Engineer: The target is a pyrimidine dimer DNA glycosylase/endonuclease from unclassified Caudoviricetes.

Target sequence: MNIFVTHMSPVLAARNLDNLRLNKMVVETAQLLCTAHHLKKGSRAKVIYKPTHQNHPCAVWVRESFGNYNWAYRHFAALAAEFESRNGKVHKTWADLKDVLEKVPKGITNVARTPFPNCTPHKDMELIEAYRLTMTEKWQADVEAGRTPKWGERLTPPF

Starting minibinder: TREEILEIISKFSDSYVREALEFVLIVAEDSDGQGGDEFTDLDMLAVLKEAAEDERLYGNDEDIR

The two are predicted to dock like this:
């Protein structure tokens, strides 16, 4: 359920993800946005996912401000675009939810982006550095488990 | 890897098991496609391990008790 902030740009952060996390994070970022709609006077359209992990620091952060929600939606769009680039097909979650989630819930405070939460084991280092180390550790664990992480045609690892 | 998957699922609360399975099915469905790698048992295990860590750290209030 983490937003992996390996770059302050939501587009570049999406491009850093391996194929598995890229796919998974399209779905999980949609869950964060849908939870914001449930808790902040958003859409009640049937396509909206049920709320989940509403007390997760990333879920709280997404609904905390207009700037946070917009950053997360831009990240959601960037994840879906990168998925389409690598796989030659549109992600089903993006196709289903892109239009409804584009509208910021009316209950969200109209203020700028607030600091990202550090949801990594590495609380004692700079935010981007902590998330980059966390992703590197996940890729190392993938290899140890017999999985080879891939980034489509991008240079690997990105950091 | 089947045994490891079942072990992870056995530790989920009854209320979370359905949510976790629905999530994995969505991810697996979106992995199907032209030219891409198929969604393997090792991919499922990796997804479930991350879901278990999230539930352990940030599960809903009923599961935290």
């Amino acid at each position: 359920m983490n937003i992996f902030v390996t770059h302050m740009s939501p587009v570049l952060a999406a491009r850093n993800l391996d194929n598995l996390r890229l796919n998974k994070m399209v779905v999980e970022t949609a869950q964060l946005l849908c939870t914001a709609h449930h808790l902040k006077k958003g859409s009640r359209a049937k396509v909206i996912y049920k709320p989940t992990h509403q007390n997760h620091p990333c879920a709280v952060w997404v609904r905390e401000s207009f700037g946070n929600y917009n950053w997360a939606y831009r990240h959601f769009a960037a994840l879906a675009a990168e998925f389409e680039s690598r796989n030659g097909k549109v992600h089903k979650t993006w196709a289903d939810l892109k239009d409804v989630l584009e509208k910021v819930p009316k209950g969200i405070t109209n203020v700028a982006r607030t600091p990202f939460p550090n949801c990594t084991p590495h609380k004692d280092m700079e935010l981007i550095e902590a998330y980059r180390l966390t992703m590197t550790e996940k890729w190392q664990a993938d290899v140890e488990a017999g999985r080879t992480p891939k980034w489509g045609e991008r240079l690997t690892p990105p950091f | 890897t089947r045994e490891e998957i079942l072990e992870i699922i056995s530790k989920f609360s009854d209320s979370y098991v359905r949510e976790a399975l629905e999530f994995v099915l969505i991810v697996a469905e979106d992995s199907d496609g032209q030219g891409g790698d198929e969604f393997t048992d090792l991919d499922m295990l990796a997804v479930l391990k991350e879901a278990a860590e999230d539930e352990r750290l940030y599960g809903n209030d009923e599961d935290i008790r």

Analyst: Every structure and outcome here is a computed prediction, with nothing measured at the bench.

Engineer: Binder Asp30, in helix 2, hydrogen-bonds to the target's Lys89, His91, Lys92 and Thr93. What does D30N do?

Analyst: Predicted affinity rises sharply, making this variant the template. Asn30 keeps the backbone bonds involving Lys89 and Lys92, drops those to His91 and Thr93, and meets target Phe83. A neutral amide may be easier to bury here, though the contacts don't settle it.

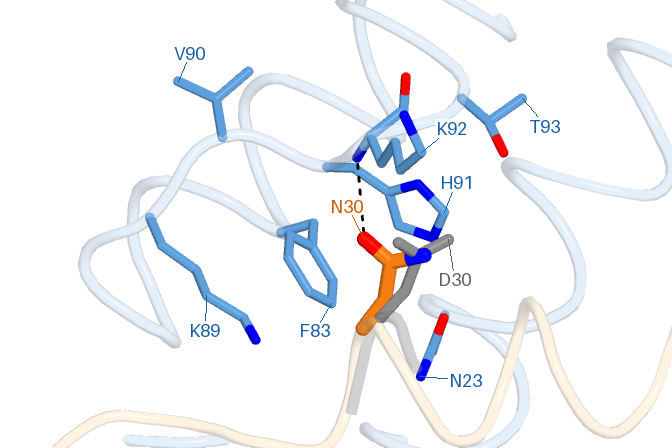
D30N near target Phe83 and His91, with the old side chain gray, the new orange and the target blue. These views use one predicted model apiece and draw its polar contacts as dashes; the text counts only contacts that most of the models share.

Engineer: What about E19L, F39W and A46R? Glu19 bonds to target Thr52, Phe39 grazes Leu20, and Ala46 brushes Leu20 and Arg147.

Analyst: The modelled interaction gets much weaker. Leu19 trades its bond for contact with target Lys50, and Trp39 leans on Leu20. Arg46 sits near target Arg147, possibly repelling it, but no change is isolated.

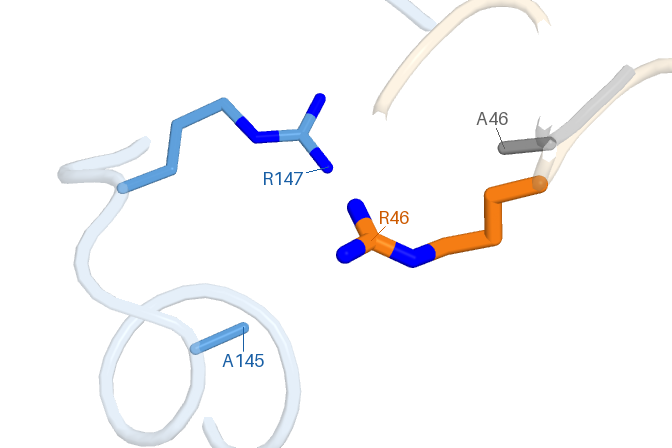
A46R beside target Ala145 and Arg147, with the old binder overlaid on the new pose.

Engineer: And Y16F, F23Y and V47A? Tyr16 rests on target His53, Phe23 on Lys24, Val27 and Glu28, and Val47 on Leu20.

Analyst: That ranks far lower. Tyr23 adds hydrogen bonds to Lys24 and Glu28, but Phe16 lets go and Ala47 shifts to Lys24. Lost packing may outweigh the new bonds.

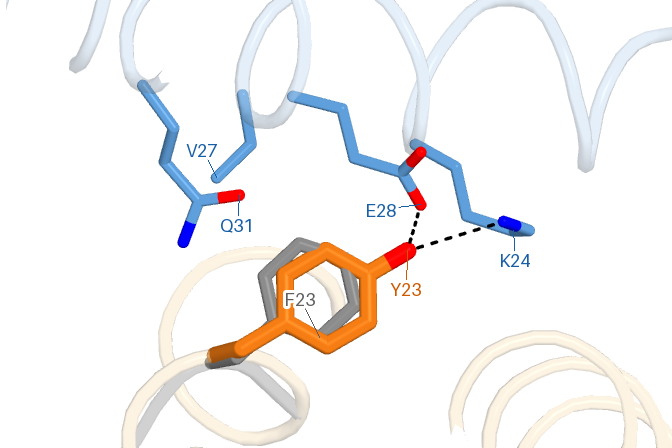
F23Y with target Lys24, Val27 and Glu28.

Engineer: Suppose Phe23 leaves that patch through F23R, with V27S and L42F. Binder Val27 touches target Asn23 and Lys24; Leu42 touches Gly146 and Arg147.

Analyst: Predicted binding is greatly reduced, and the binder shifts. Arg23 moves to target Tyr49, Ser27 bonds to His91, and Phe42 only skims Arg147. Helix 2 probably misses its hydrophobic anchors.

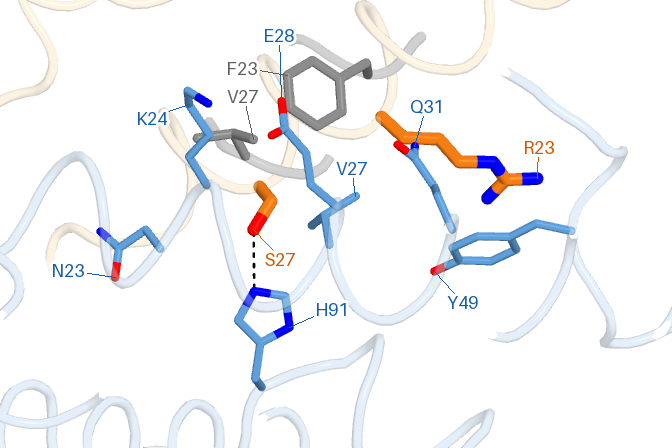
F23R and V27S among target Lys24, Val27, Tyr49 and His91.

Engineer: How about E29V, D63V and I64L? Glu29 lightly touches target Lys89 and Lys92; in the tail, Asp63 grazes Asn55 and Ile64 meets Gln54.

Analyst: Predicted binding is essentially unchanged, so the template stays. Val29 still brushes Lys89, while both tail residues disengage, suggesting their contacts matter little.

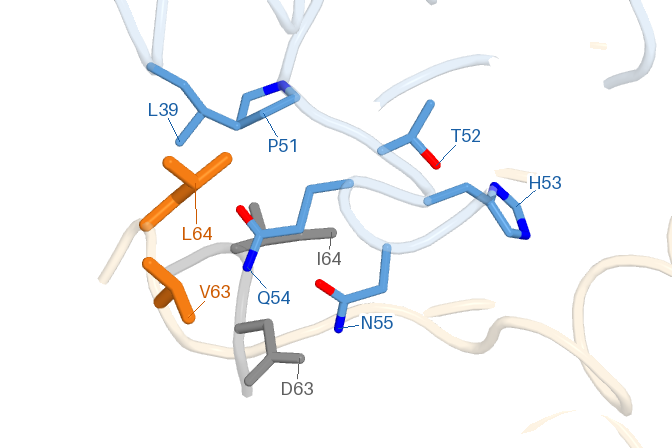
I64L and D63V near target Gln54 and Asn55.

Engineer: Glu50, in helix 3, forms salt bridges with target Arg21, Lys24 and Lys138. What happens with E50Y?

Analyst: Predicted affinity falls steeply. Tyr50 hydrogen-bonds to target Arg21 and Asp142 and lies against Lys24, but a neutral ring presumably cannot replace a carboxylate amid these positive charges.

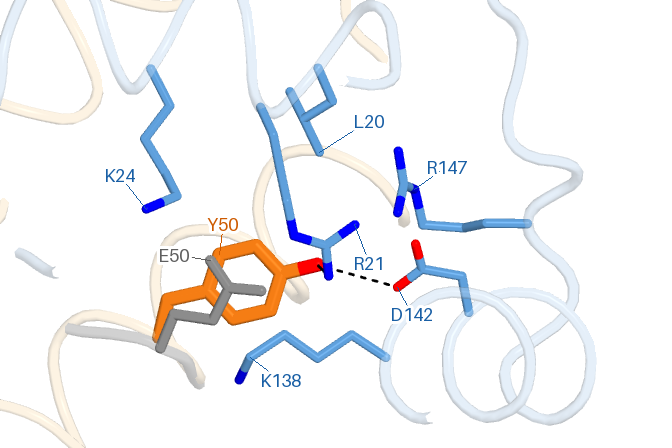
E50Y among target Arg21, Lys24, Lys138 and Asp142.

Engineer: What if F23Y, E50I and I64V come together, altering the contacts with the target's Val27 patch, basic cluster and Gln54?

Analyst: The variant ranks much lower, with no reliable placement from which to read contacts. Losing Glu50's charge is a plausible cause.

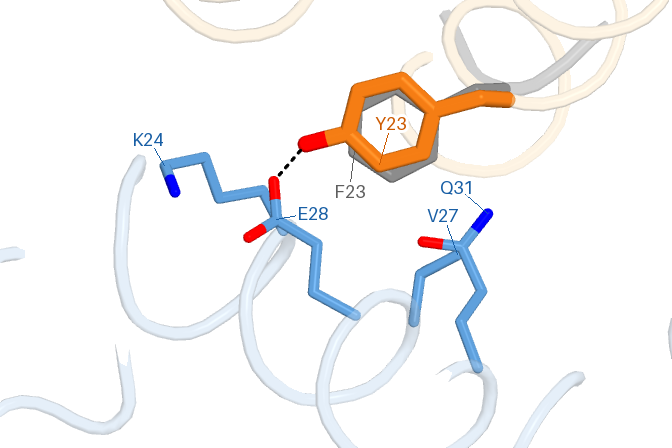
F23Y near target Lys24, Val27 and Glu28.

Engineer: Does E19D, shortening the acid that bonds to target Thr52, matter?

Analyst: The ranking holds about level, and Glu19 stays. Asp19 forms a salt bridge with target Lys50 instead, perhaps an even exchange.

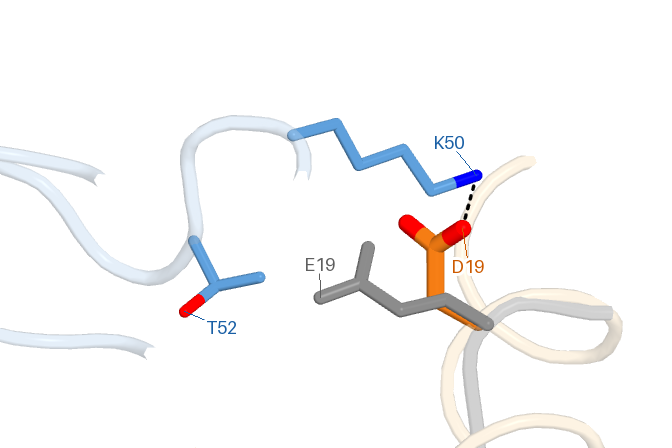
E19D with target Lys50 and Thr52.

Engineer: Asp43, in helix 3, touches target Leu20 and pairs with Arg147. How does D43L fare?

Analyst: The modelled interaction is far weaker, and the binder's position becomes uncertain. Leucine might suit Leu20, but it cannot balance Arg147, so that salt bridge is probably important.

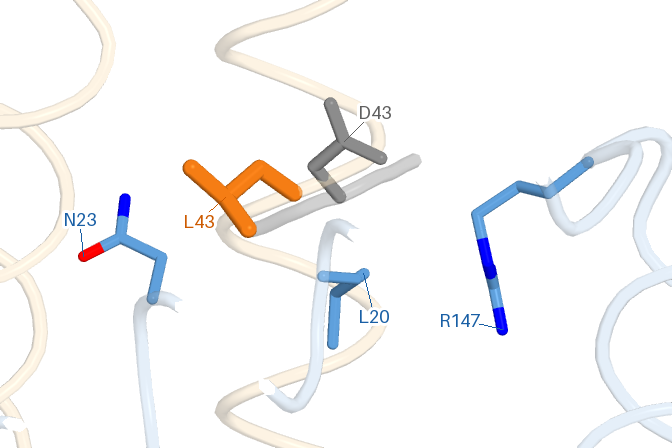
D43L near target Leu20 and Arg147.

Engineer: And F23R with E50R, replacing the ring on target Val27 and the acid in the basic cluster?

Analyst: Predicted binding drops heavily, leaving no trustworthy pose. Both arginines would lie near target Lys24, so repulsion may compound the lost packing and salt bridges.

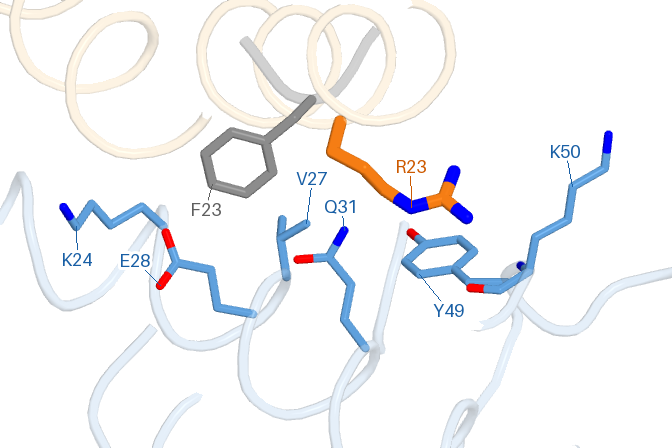
F23R near target Lys24, Val27 and Tyr49.

Engineer: Loop residue Gly59 just reaches target His53. What does G59S bring?

Analyst: Predicted affinity hardly moves, and the template stands. Ser59 remains marginal, and a new bond from binder Asn60 to His53's backbone apparently adds little.

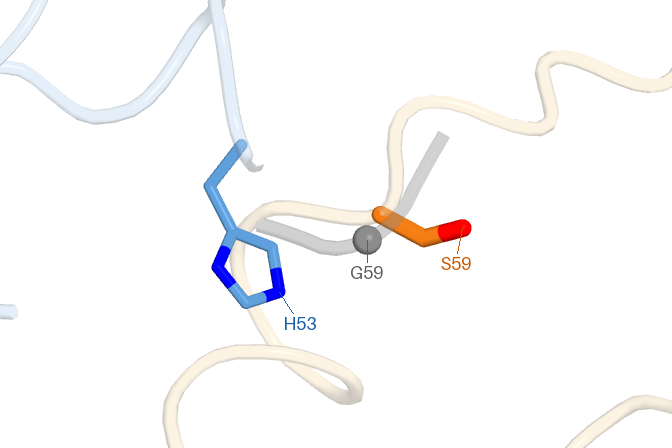
G59S beside target His53.

Engineer: Asp32, just after helix 2, bonds through its backbone to target Lys89. What about D32N?

Analyst: It ranks about the same and isn't kept. Asn32 instead touches target Asn87 and bonds to its backbone, so the charge seems dispensable.

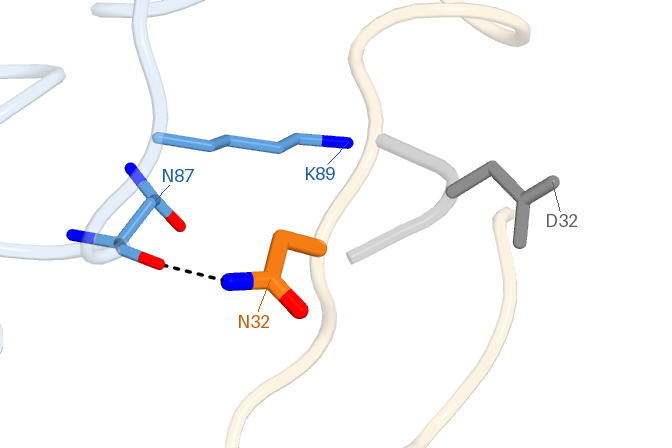
D32N near target Asn87 and Lys89, with the old binder superimposed on the new pose.

Engineer: Take I26L, A46M and E50L. Ile26 contacts target Val27, Ala46 skims Leu20 and Arg147, and Glu50 holds its salt bridges.

Analyst: Predicted binding is much reduced, with no dependable arrangement. The changes can't be separated, but the result fits the other Glu50 replacements.

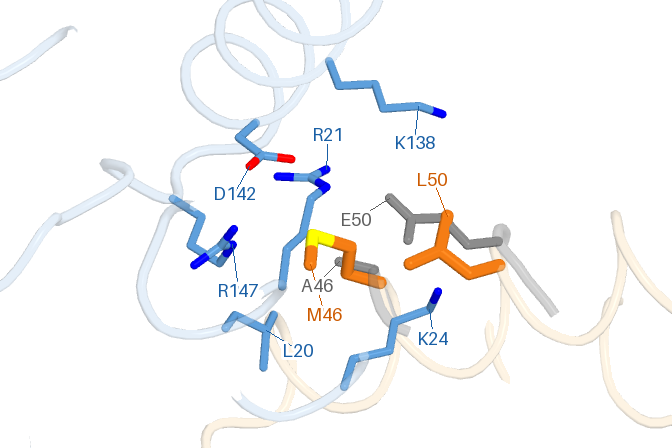
E50L and A46M near target Arg21, Lys24, Lys138 and Arg147.

Engineer: What of T1V, E22F and D37E? In the template, Thr1 and Glu22 have no lasting contact, and Asp37 grazes target Asn19.

Analyst: The modelled interaction gets stronger, and the template takes all three. Phe22 settles against target Tyr49, and the longer Glu37 hydrogen-bonds to Asn19. Val1 stays free, and Glu19 loses its Thr52 bond. Either new contact could explain the gain.

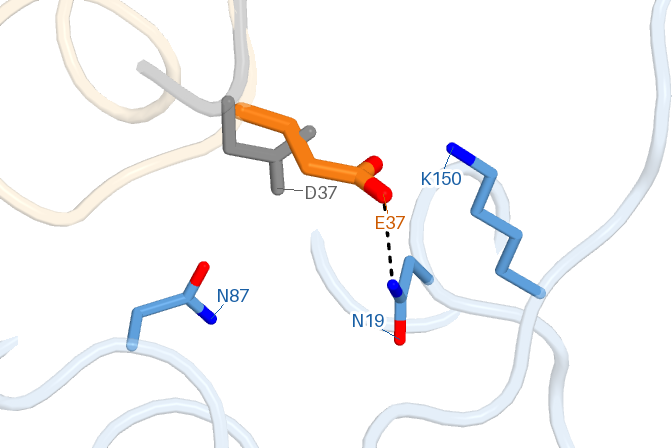
D37E with target Asn19, Asn87 and Lys150.

Engineer: And S13T with G36I, both in loops? Ser13 is off the interface, and Gly36 brushes target Asn87.

Analyst: Predicted binding is about unchanged, so neither is adopted. Thr13 stays clear, while Ile36 nestles against target Asn87 and Lys89. The contacts don't explain why that earns nothing.

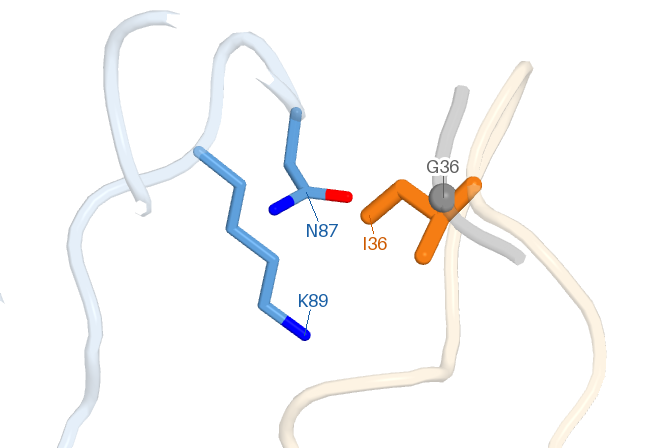
G36I beside target Asn87 and Lys89.

Engineer: What do A51R and D54S do in helix 3? Ala51 has no stable partner; Asp54 bonds to target Met1's backbone but lies near Glu28.

Analyst: Predicted affinity rises, and this becomes the template. Arg51 pairs with target Glu28, hydrogen-bonds to Gln31 and lies along His53. Ser54 keeps the Met1 bond without an acid facing Glu28. Both plausibly improve the charge match.

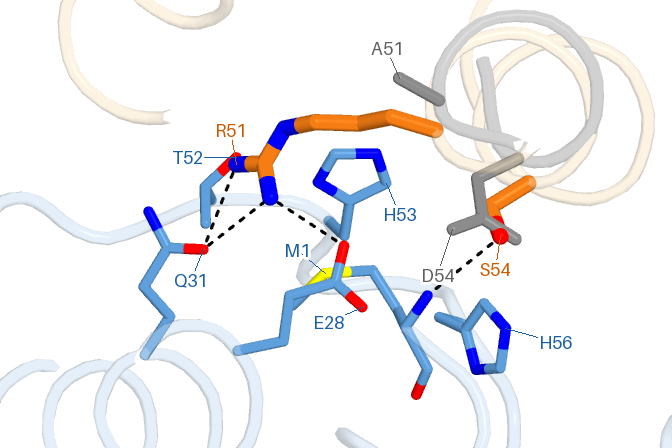
D54S and A51R around target Met1, Glu28, Gln31 and His53.

Engineer: What about the reversals N30D and R51A? Asn30 holds the target's His91 loop, and Arg51 engages Glu28, Gln31 and His53.

Analyst: The variant ranks far lower and is dropped. Ala51 loses those contacts; Asp30 keeps its Lys89 and His91 bonds but loses Lys92. Given the earlier D30N result, position 30 could account for much of this, so Arg51's share remains unknown.

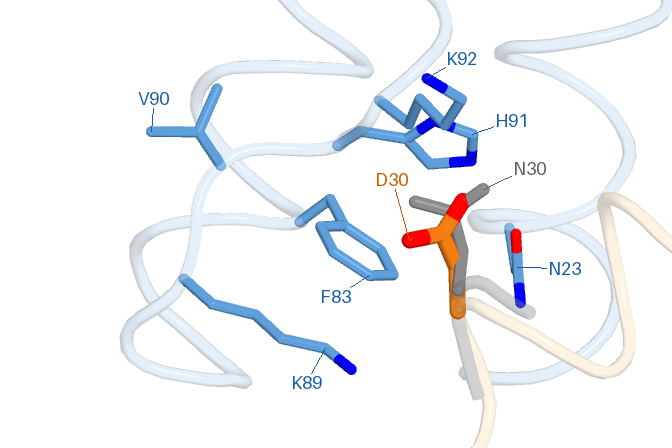
N30D with target Phe83, Lys89, His91 and Lys92.

Engineer: Which design comes out on top?

Analyst: The template carrying T1V, E22F, D30N, D37E, A51R and D54S. It ranks far above the start, with a confidently predicted interface.

Final sequence: VREEILEIISKFSDSYVREALFFVLIVAENSDGQGGEEFTDLDMLAVLKERAESERLYGNDEDIR

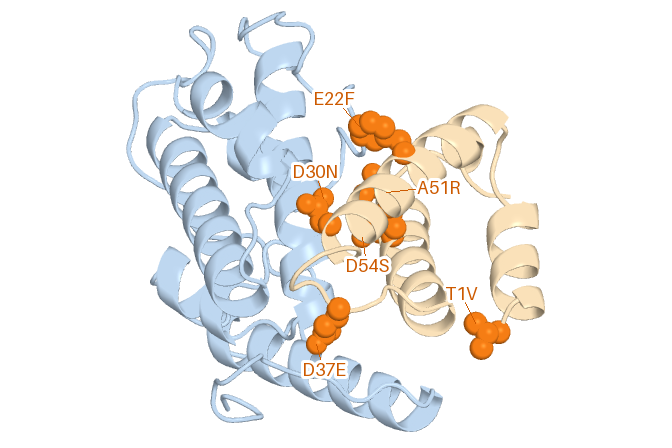
The final complex, with the target pale blue, the binder pale orange and changed side chains as orange spheres.

Engineer: So what does this target want from a binder?

Analyst: The predictions most clearly favor neutral Asn30 at the target's His91 loop, and acids at binder positions 43 and 50, facing target Arg147 and the Arg21, Lys24 and Lys138 cluster. Each has support from a single change.

Evidence from combined changes favors hydrophobic Phe23, Ile26, Val27 and Val47 over the target's Leu20, Lys24 and Val27, with Tyr16 on target His53. It also supports aromatic Phe22 on target Tyr49, Glu37 reaching Asn19, and positive Arg51 with neutral Ser54 near Glu28.

The predictions argue against removing either key acid, restoring Asp30 or, less certainly, placing arginine at 23 or 46 beside basic target residues. The tail and loop positions 13, 32, 36 and 59 look tolerant, and extra contacts there bring no clear predicted gain.